Designing a minibinder against a DUF4352 domain-containing protein

A lysine stands out at this binding site, its positive charge set on a strand between a hydrophobic patch and a glutamate. It belongs to the target, a DUF4352 domain-containing protein from Parvularculaceae. All structures and binding effects described here are predictions, and none has been measured.

Target sequence: MKKLLATALFAAAAAALTGCASSKKARAAREANPAPCPNILILNEASRFIEFDGEESADNIAYSGEMVDVTSTCRYYADEPIEAGITMDLAFGRGPKGEEDEKLFTYFVAVTRKDSEVIAKKEFQIPVKFSEDEPIQVEQVDIDKVEIPRAGENISGLNFEIIVGFSVTPKQAIFNRSGKSLKFPDLK

Starting binder, 63 residues: MKIYLPADLFAMTEEELEKVIKELKEELEKTTDPEEREELEFMIEYGEDVLEARRRHNNGKYQ

The predicted pose of the binder on its target:
Amino acid sequence: MKKLLATALFAAAAAALTGCASSKKARAAREANPAPCPNILILNEASRFIEFDGEESADNIAYSGEMVDVTSTCRYYADEPIEAGITMDLAFGRGPKGEEDEKLFTYFVAVTRKDSEVIAKKEFQIPVKFSEDEPIQVEQVDIDKVEIPRAGENISGLNFEIIVGFSVTPKQAIFNRSGKSLKFPDLK
Amino acid sequence: MKIYLPADLFAMTEEELEKVIKELKEELEKTTDPEEREELEFMIEYGEDVLEARRRHNNGKYQ
């Protein structure tokens, strides 16, 4: 099992509003009024993908991916942006039509105001190396310090969501919605 | 034809979604290839779902 560390910063507003004196203030505020972290969700149609070479059949699979699990952590410091951390468990497969030993796959991380606008989105690439003996690769990705801008210290993580997924095409999303995706074998 | 990913449509503002959905519907009227039509219909439906969800949560602004 490989772990990949990806550092991402969603910079909307400068994080440098206050210095060391604010950390004492932030601790007191958190202890008096603890606040929850933003939910993290996988965008349904983007939770997995299958790349086919030819007709949509098992024999024509080139590559596949599944976003297996996602978790988040967060920290609050006074009126500063919310600092979130993200961990993703990803599984990738190479099928009979996959010719490349190393492949780049693209995923995204978005921050939204709950059921409203996306305030930040960034795409990431993950290199995956396949071997003849191991056509399935499991990866763990950690993203440090996702900064979520907010209007003030009374705006908690309940007002935000972190949305993740693969950068799937419409054709892949249509396949995912079909009954075929419910019957497709586990890639692990 | 122009392809918008679910991630692209999800990230658009209401104004961008309205513009893109209109463009996709106009393209659908010109398109005869069945596969291209299916992809256009998906993008339109997905974009409209995103737009509706945002409007539902801004309920007081649209009522």
């Amino acid at each position: 099992m490989k772990k990949l560390l990806a550092t991402a910063l969603f910079a909307a507003a400068a994080a440098a509003l206050t210095g060391c004196a604010s950390s004492k203030k932030a601790r007191a505020a958190r202890e008096a009024n603890p606040a929850p972290c933003p939910n993290i969700l996988i965008l349904n149609e983007a939770s997995r993908f299958i790349e086919f070479d030819g007709e949509e059949s098992a024999d024509n699979i080139a590559y596949s991916g599944e976003m297996v699990d996602v978790t988040s952590t967060c920290r609050y410091y006074a009126d500063e942006p919310i600092e979130a951390g993200i961990t993703m468990d990803l599984a990738f497969g190479r099928g009979p039509k996959g010719e490349e030993d190393e492949k780049l796959f693209t995923y995204f991380v978005a921050v939204t105001r709950k059921d409203s606008e996306v305030i930040a989105k960034k795409e990431f690439q993950i290199p995956v190396k396949f071997s003849e003996d191991e056509p399935i690769q499991v990866e763990q990705v950690d993203i440090d310090k996702v900064e979520i801008p907010r209007a003030g210290e009374n705006i908690s993580g309940l007002n935000f969501e972190i949305i993740v997924g693969f950068s799937v095409t419409p054709k892949q999303a249509i396949f995912n919605r079909s009954g075929k995706s419910l019957k497709f074998p586990d890639l692990k | 034809m122009k392809i918008y990913l679910p991630a692209d449509l999800f990230a658009m503002t209401e104004e961008e979604l309205e513009k893109v959905i209109k463009e996709l519907k106009e393209e659908l009227e010109k398109t005869t290839d069945p596969e291209e039509r299916e992809e256009l219909e998906f993008m339109i439906e997905y974009g409209e779902d995103v737009l509706e969800a945002r409007r539902r949560h801004n309920n007081g602004k649209y009522q």

The binder's first helix lies against the target's strands, where its Asp8 pairs with that lysine, Lys121, and its Phe10 rests on the hydrophobic patch. Its third helix contacts both the target helix spanning Pro170 to Arg177 and the region around target Ser116. Each variant changes binder residues in the reference, which is the best design so far and initially the starting sequence.

1. What do Glu38Lys, Glu39Asp and Arg54Phe do in the third helix? Result: Predicted affinity falls sharply. Lys38 largely withdraws from target Ile174, and Phe54 lies against target Glu117 without the arginine's hydrogen bond to the target's Ser116 backbone. These losses may outweigh the gains, which include a salt bridge from Asp39 to target Lys171.

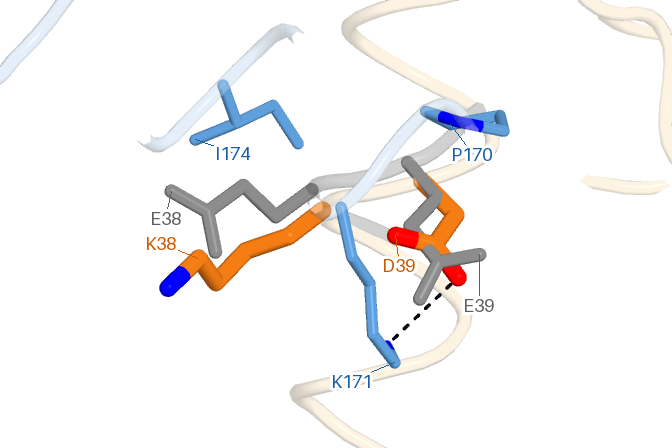
Glu39Asp and Glu38Lys beside target Pro170, Lys171 and Ile174, with old side chains in gray, new ones in orange and target residues in blue. Dashes in these pictures mark polar contacts in a single prediction; the text counts only contacts that most of the models share.

2. How does the same helix respond to Glu39Phe and Asp49Glu? Result: Predicted affinity is lower. Phe39 covers target Pro170, Lys171 and Ile174, which the glutamate only grazes, and the longer Glu49 reaches target Arg177. However, binder Glu35 loses its salt bridge to Lys171 and binder Ile3 leaves Pro170, so the ring may gain contacts at its neighbors' expense.

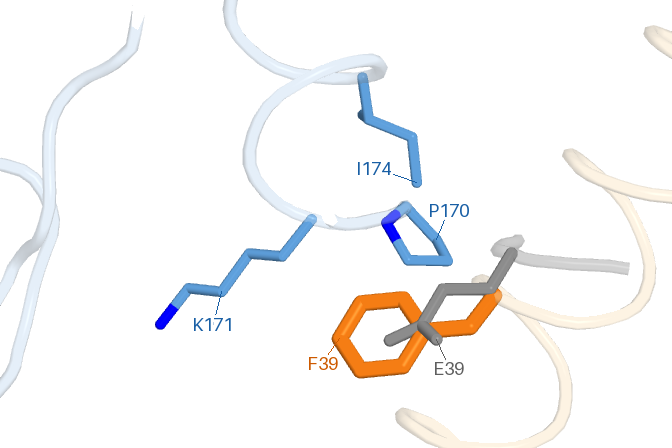
Glu39Phe with target Pro170, Lys171 and Ile174.

3. What follows from Leu5Tyr, Glu35Gln and Glu38Ala? Result: The combination is predicted to diminish binding. In the binder's opening loop, Tyr5 adds contacts with target Val168 and Pro170. Neutral Gln35 gives up the salt bridge to target Lys171, and small Ala38 scarcely reaches target Ile174, which probably costs more than the ring adds.

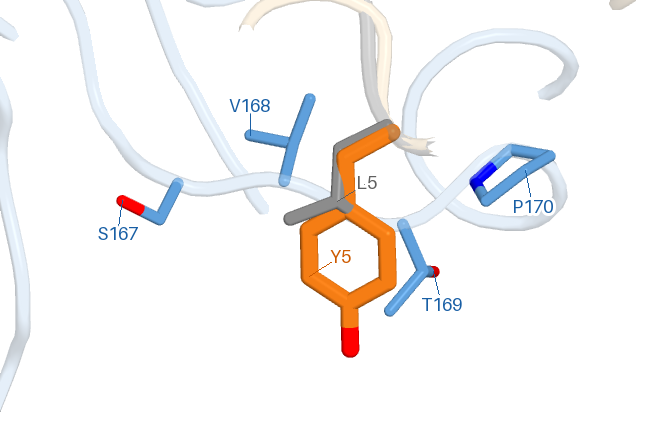
Leu5Tyr alongside target Ser167 through Pro170.

4. How do Asp8Gln, Met43Lys and Arg54Leu fare? Result: Predicted affinity is far lower. The variant cannot be placed reliably on the target, so its contacts are unknown. In the reference, Asp8 pairs with target Lys121, Met43 rests on target Pro170 and Arg54 bonds to the target backbone. Each replacement removes the chemistry suited to that role, a plausible source of the drop.

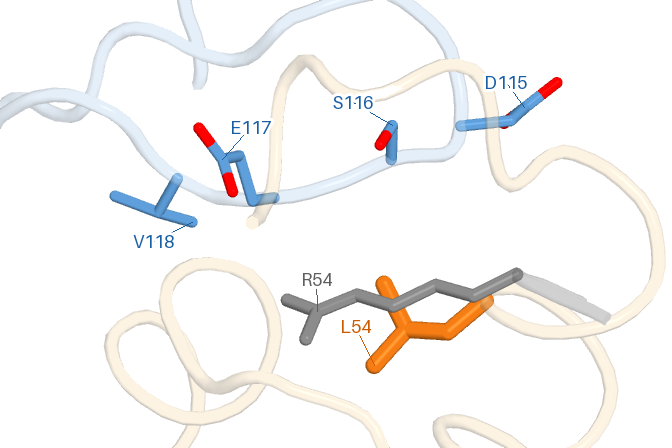
Arg54Leu near target Asp115 through Val118, with the variant laid onto the reference pose.

5. What happens with Ile3Glu and His57Tyr? Result: Predicted affinity rises, and this variant becomes the reference. Late in the third helix, the histidine touches only target Asp115, whereas the larger tyrosine spans Lys114 through Ser116. Binder Asn58 gains a hydrogen bond to Ser116, and binder Arg54 shifts its bond to the Asp115 backbone. Glu3 has no lasting contact in place of the isoleucine's with target Pro170, so the tyrosine seems the likelier contributor, although neither change is tested alone.

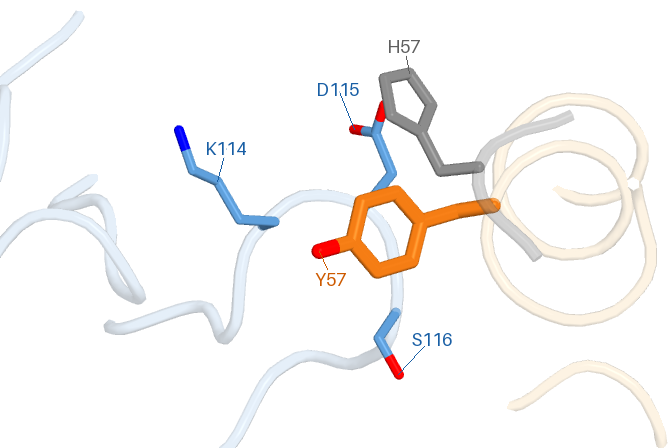
His57Tyr with target Lys114, Asp115 and Ser116.

6. What is the effect of Pro6Gln, Glu38His and Tyr57His? Result: Predicted affinity falls steeply. In the first helix, Gln6 makes new hydrogen bonds to target Asn44, Glu45 and Val168, but leaves Thr169 and Pro170, while binder Tyr46 loses its hold on target Glu45. His38 still touches target Ile174, and His57 reaches only target Asp115. The added bonds apparently cannot repay the lost packing.

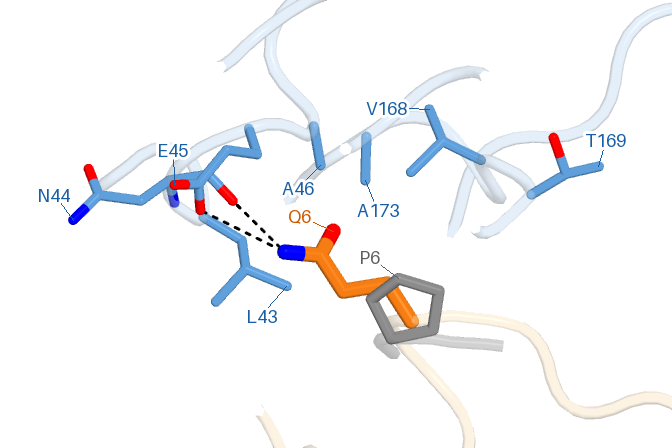
Pro6Gln among target residues including Asn44, Glu45 and Val168.

7. Where do Pro6Val, Ala7Asp and Glu39Ile lead? Result: Together they are predicted to boost binding, and all three enter the reference. Unlike proline, valine has a backbone NH, and Val6 forms a backbone hydrogen bond with target Val168. Asp7 keeps the alanine's contact with target Phe108 and adds a salt bridge to Lys121 and a hydrogen bond to Ser167, despite the target's negative Glu123 nearby. Ile39 retains contact with target Pro170. The new polar links plausibly help, though their shares cannot be separated.

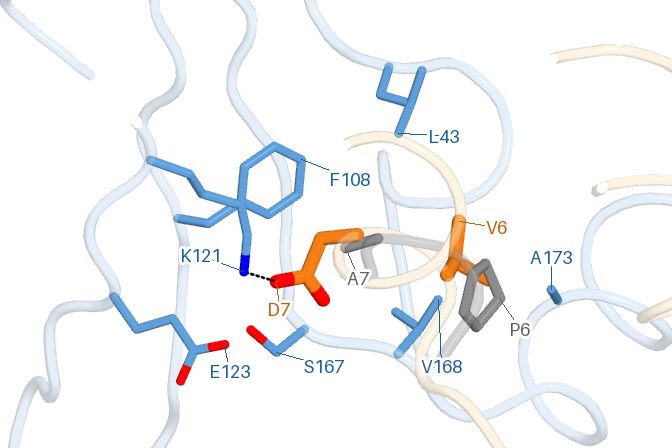
Ala7Asp and Pro6Val near target Phe108, Lys121, Glu123, Ser167 and Val168.

8. What comes of the aromatic changes Asp7Trp, Ala11Phe and Tyr57Phe? Result: Predicted affinity is much lower. Trp7 cannot keep the aspartate's links to target Lys121 and Ser167, and Phe57, lacking the hydroxyl, touches only target Asp115. Phe11 spreads over the hydrophobic patch, yet binder Val6 separates from target Val168, suggesting that the added bulk displaces the first helix.

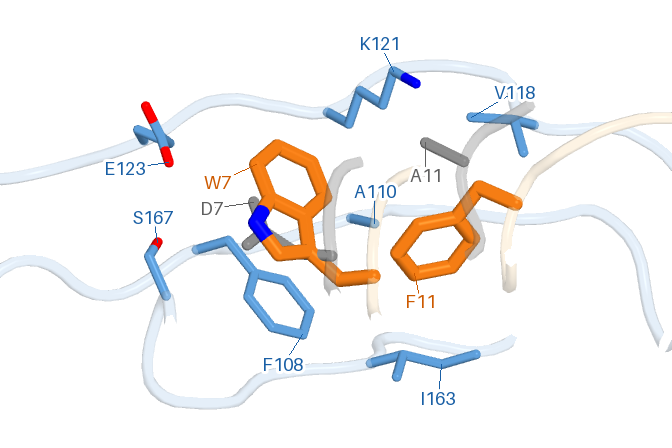
Asp7Trp and Ala11Phe near target Phe108, Val118, Lys121 and Ile163.

9. How do Glu35Met, Phe42Trp and Tyr46Asn compare with the reference? Result: They are predicted to diminish binding greatly. Met35 touches target Lys171 but cannot pair with its charge, Trp42 lacks the phenylalanine's contact with target Arg177, and short Asn46 hardly meets target Glu45. Binder Asn58 also releases target Ser116, so the third helix appears to fit less well along its length.

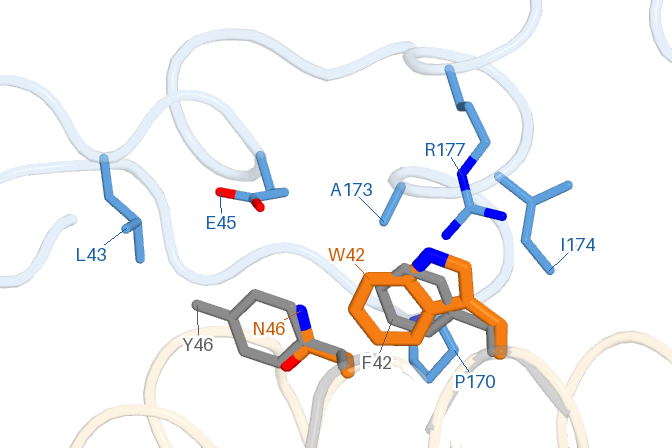
Phe42Trp and Tyr46Asn near target Glu45, Pro170, Ile174 and Arg177.

10. What do Phe10Ala and Ala11Gln do in the first helix? Result: Predicted affinity falls a long way. The phenylalanine contacts target Leu43, Thr112, Val118 and Ile163, while alanine reaches only Leu43. Gln11 stays on Val118 but leaves target Lys121, and binder Val6 loses its backbone bond. Uncovering the hydrophobic patch is a likely cause.

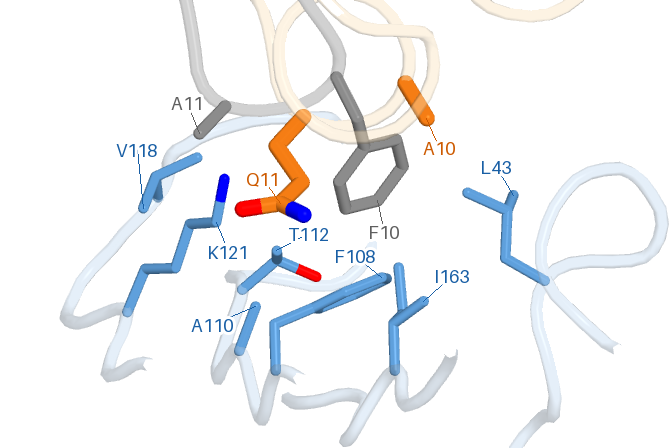
Phe10Ala and Ala11Gln with target Leu43, Thr112, Val118 and Ile163.

11. What about Asp7Asn, Tyr46Val and Tyr57Trp? Result: This variant's predicted affinity is far lower. No dependable bound arrangement emerges, so new contacts cannot explain the outcome. Asparagine lacks the charge that pairs with target Lys121, which may matter, but the tyrosines facing target Glu45 and Asp115 are gone as well.

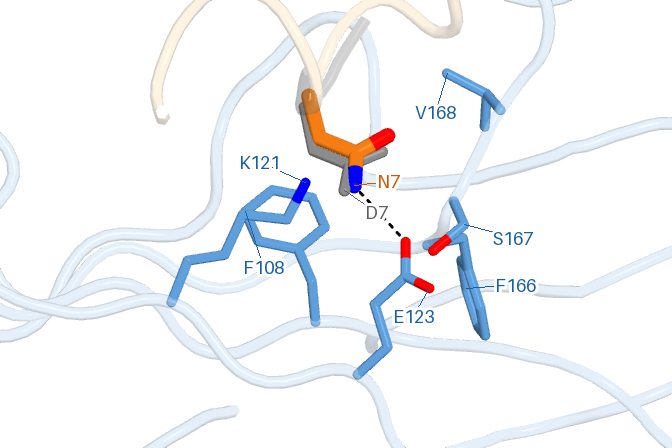
Asp7Asn near target Phe108, Lys121, Glu123 and Ser167.

12. How does the binder respond to Leu5Ile, Asp7Ser and Ala11Asn? Result: Predicted affinity falls markedly. Ser7 keeps only the contact with target Phe108, losing the links to Lys121 and Ser167. Ile5 moves from target Thr169 to Ser167 and Pro170, and Asn11 keeps the alanine's partners. The missing salt bridge probably contributes, as may the loss of binder Val6's backbone bond.

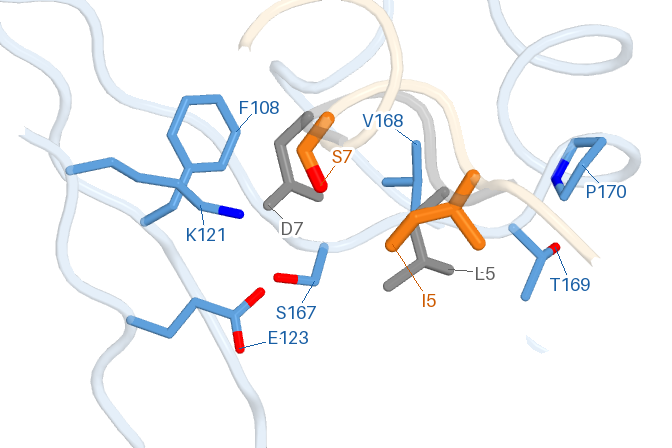
Asp7Ser and Leu5Ile near target Phe108, Lys121, Ser167 and Pro170.

13. What happens when Asp8Phe, Glu38Lys and Asn58His are combined? Result: The set is predicted to diminish binding severely. Its position on the target is too uncertain for contacts to be read. Possible reasons are the removal of an acid beside target Lys121, a charge reversal beside target Ile174, and the replacement of a hydrogen-bond partner of target Ser116.

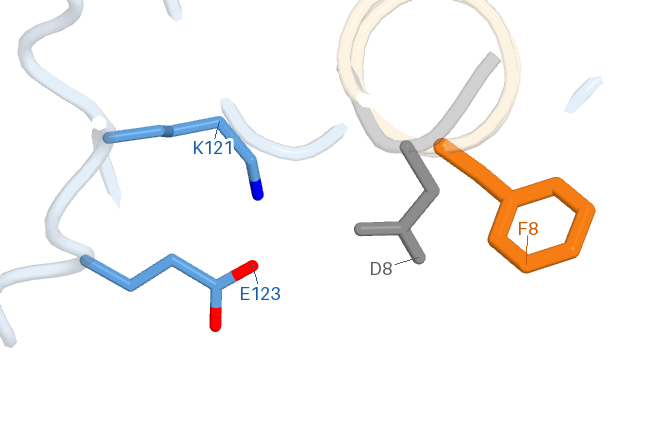
Asp8Phe beside target Lys121 and Glu123, with the variant superimposed on the reference pose.

14. What do Phe42Tyr, Arg54Tyr and Asn58His bring? Result: Predicted affinity is lower. Tyr42 keeps the same partners on the target helix. Tyr54 stays against target Glu117 but makes no bond to the Asp115 backbone, and His58 fails to hold target Ser116. The lost hydrogen bonds offer the simplest explanation.

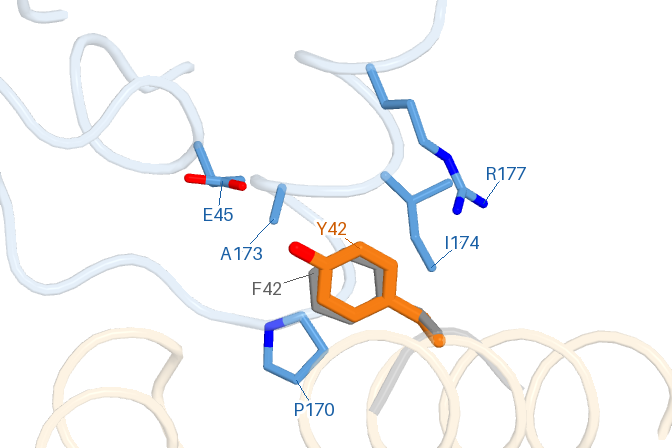
Phe42Tyr with target Glu45, Pro170, Ala173, Ile174 and Arg177.

15. How do Leu5Lys, Phe10Leu and Arg54Lys fare? Result: Predicted affinity falls. Leu10 only skims the hydrophobic patch, suggesting that this position needs reach as well as nonpolar character. Lys5 trades target Thr169 for Ser167 and Val168. Lys54 bonds to the target backbone at Ser116 instead of Asp115, while binder Asn58 loses its own bond to Ser116.

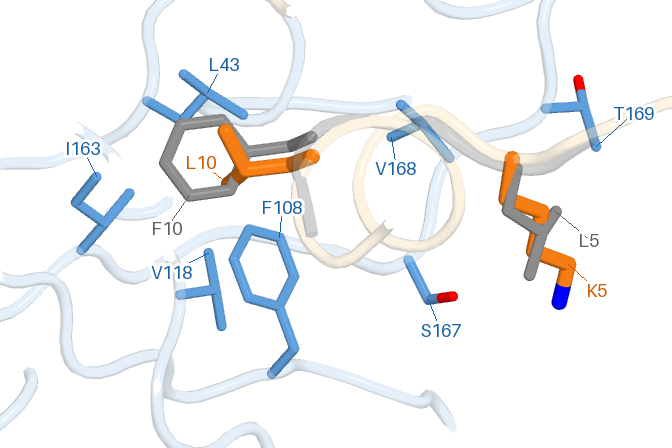
Phe10Leu and Leu5Lys near target Leu43, Val118, Ile163, Ser167 and Val168.

The best design overall is variant 7, which carries Ile3Glu, Pro6Val, Ala7Asp, Glu39Ile and His57Tyr. Its predicted affinity is far higher than that of the starting binder, and its interface is modelled with confidence.

Final sequence: MKEYLVDDLFAMTEEELEKVIKELKEELEKTTDPEEREILEFMIEYGEDVLEARRRYNNGKYQ

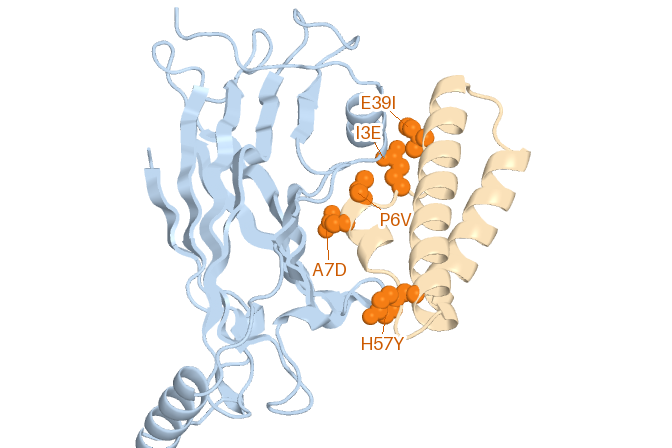
The whole final complex, with the target in pale blue, the binder in pale orange and side chains that differ from the start as orange spheres.

What does this target want from a binder? Every variant combines changes, so preferences at single positions are inferences. On the binder's first helix, the predictions favor aspartates at 7 and 8 to meet target Lys121, phenylalanine at 10 to cover the hydrophobic patch, and a small alanine at 11. Valine at 6 supplies packing and a backbone bond to target Val168, although Gln6 makes that bond in a poorer variant, so the bond alone is no guarantee.

On the third helix, the predictions favor acids at binder positions 35, 45 and 49 facing target Lys171 and Arg177. Nonpolar Ile39, Phe42 and Met43 gather around target Pro170, with Glu38 against target Ile174 and Tyr46 against target Glu45. Farther along, binder Arg54, Tyr57 and Asn58 offer hydrogen bonds and a broad ring to the target stretch from Lys114 to Glu117.

The predictions argue against shrinking binder position 10, enlarging 11, removing the acids at 7, 8, 35 or 38, and replacing Arg54, Tyr57 or Asn58. They also discourage adding a large ring for extra packing when existing salt bridges or hydrogen bonds are lost along the way.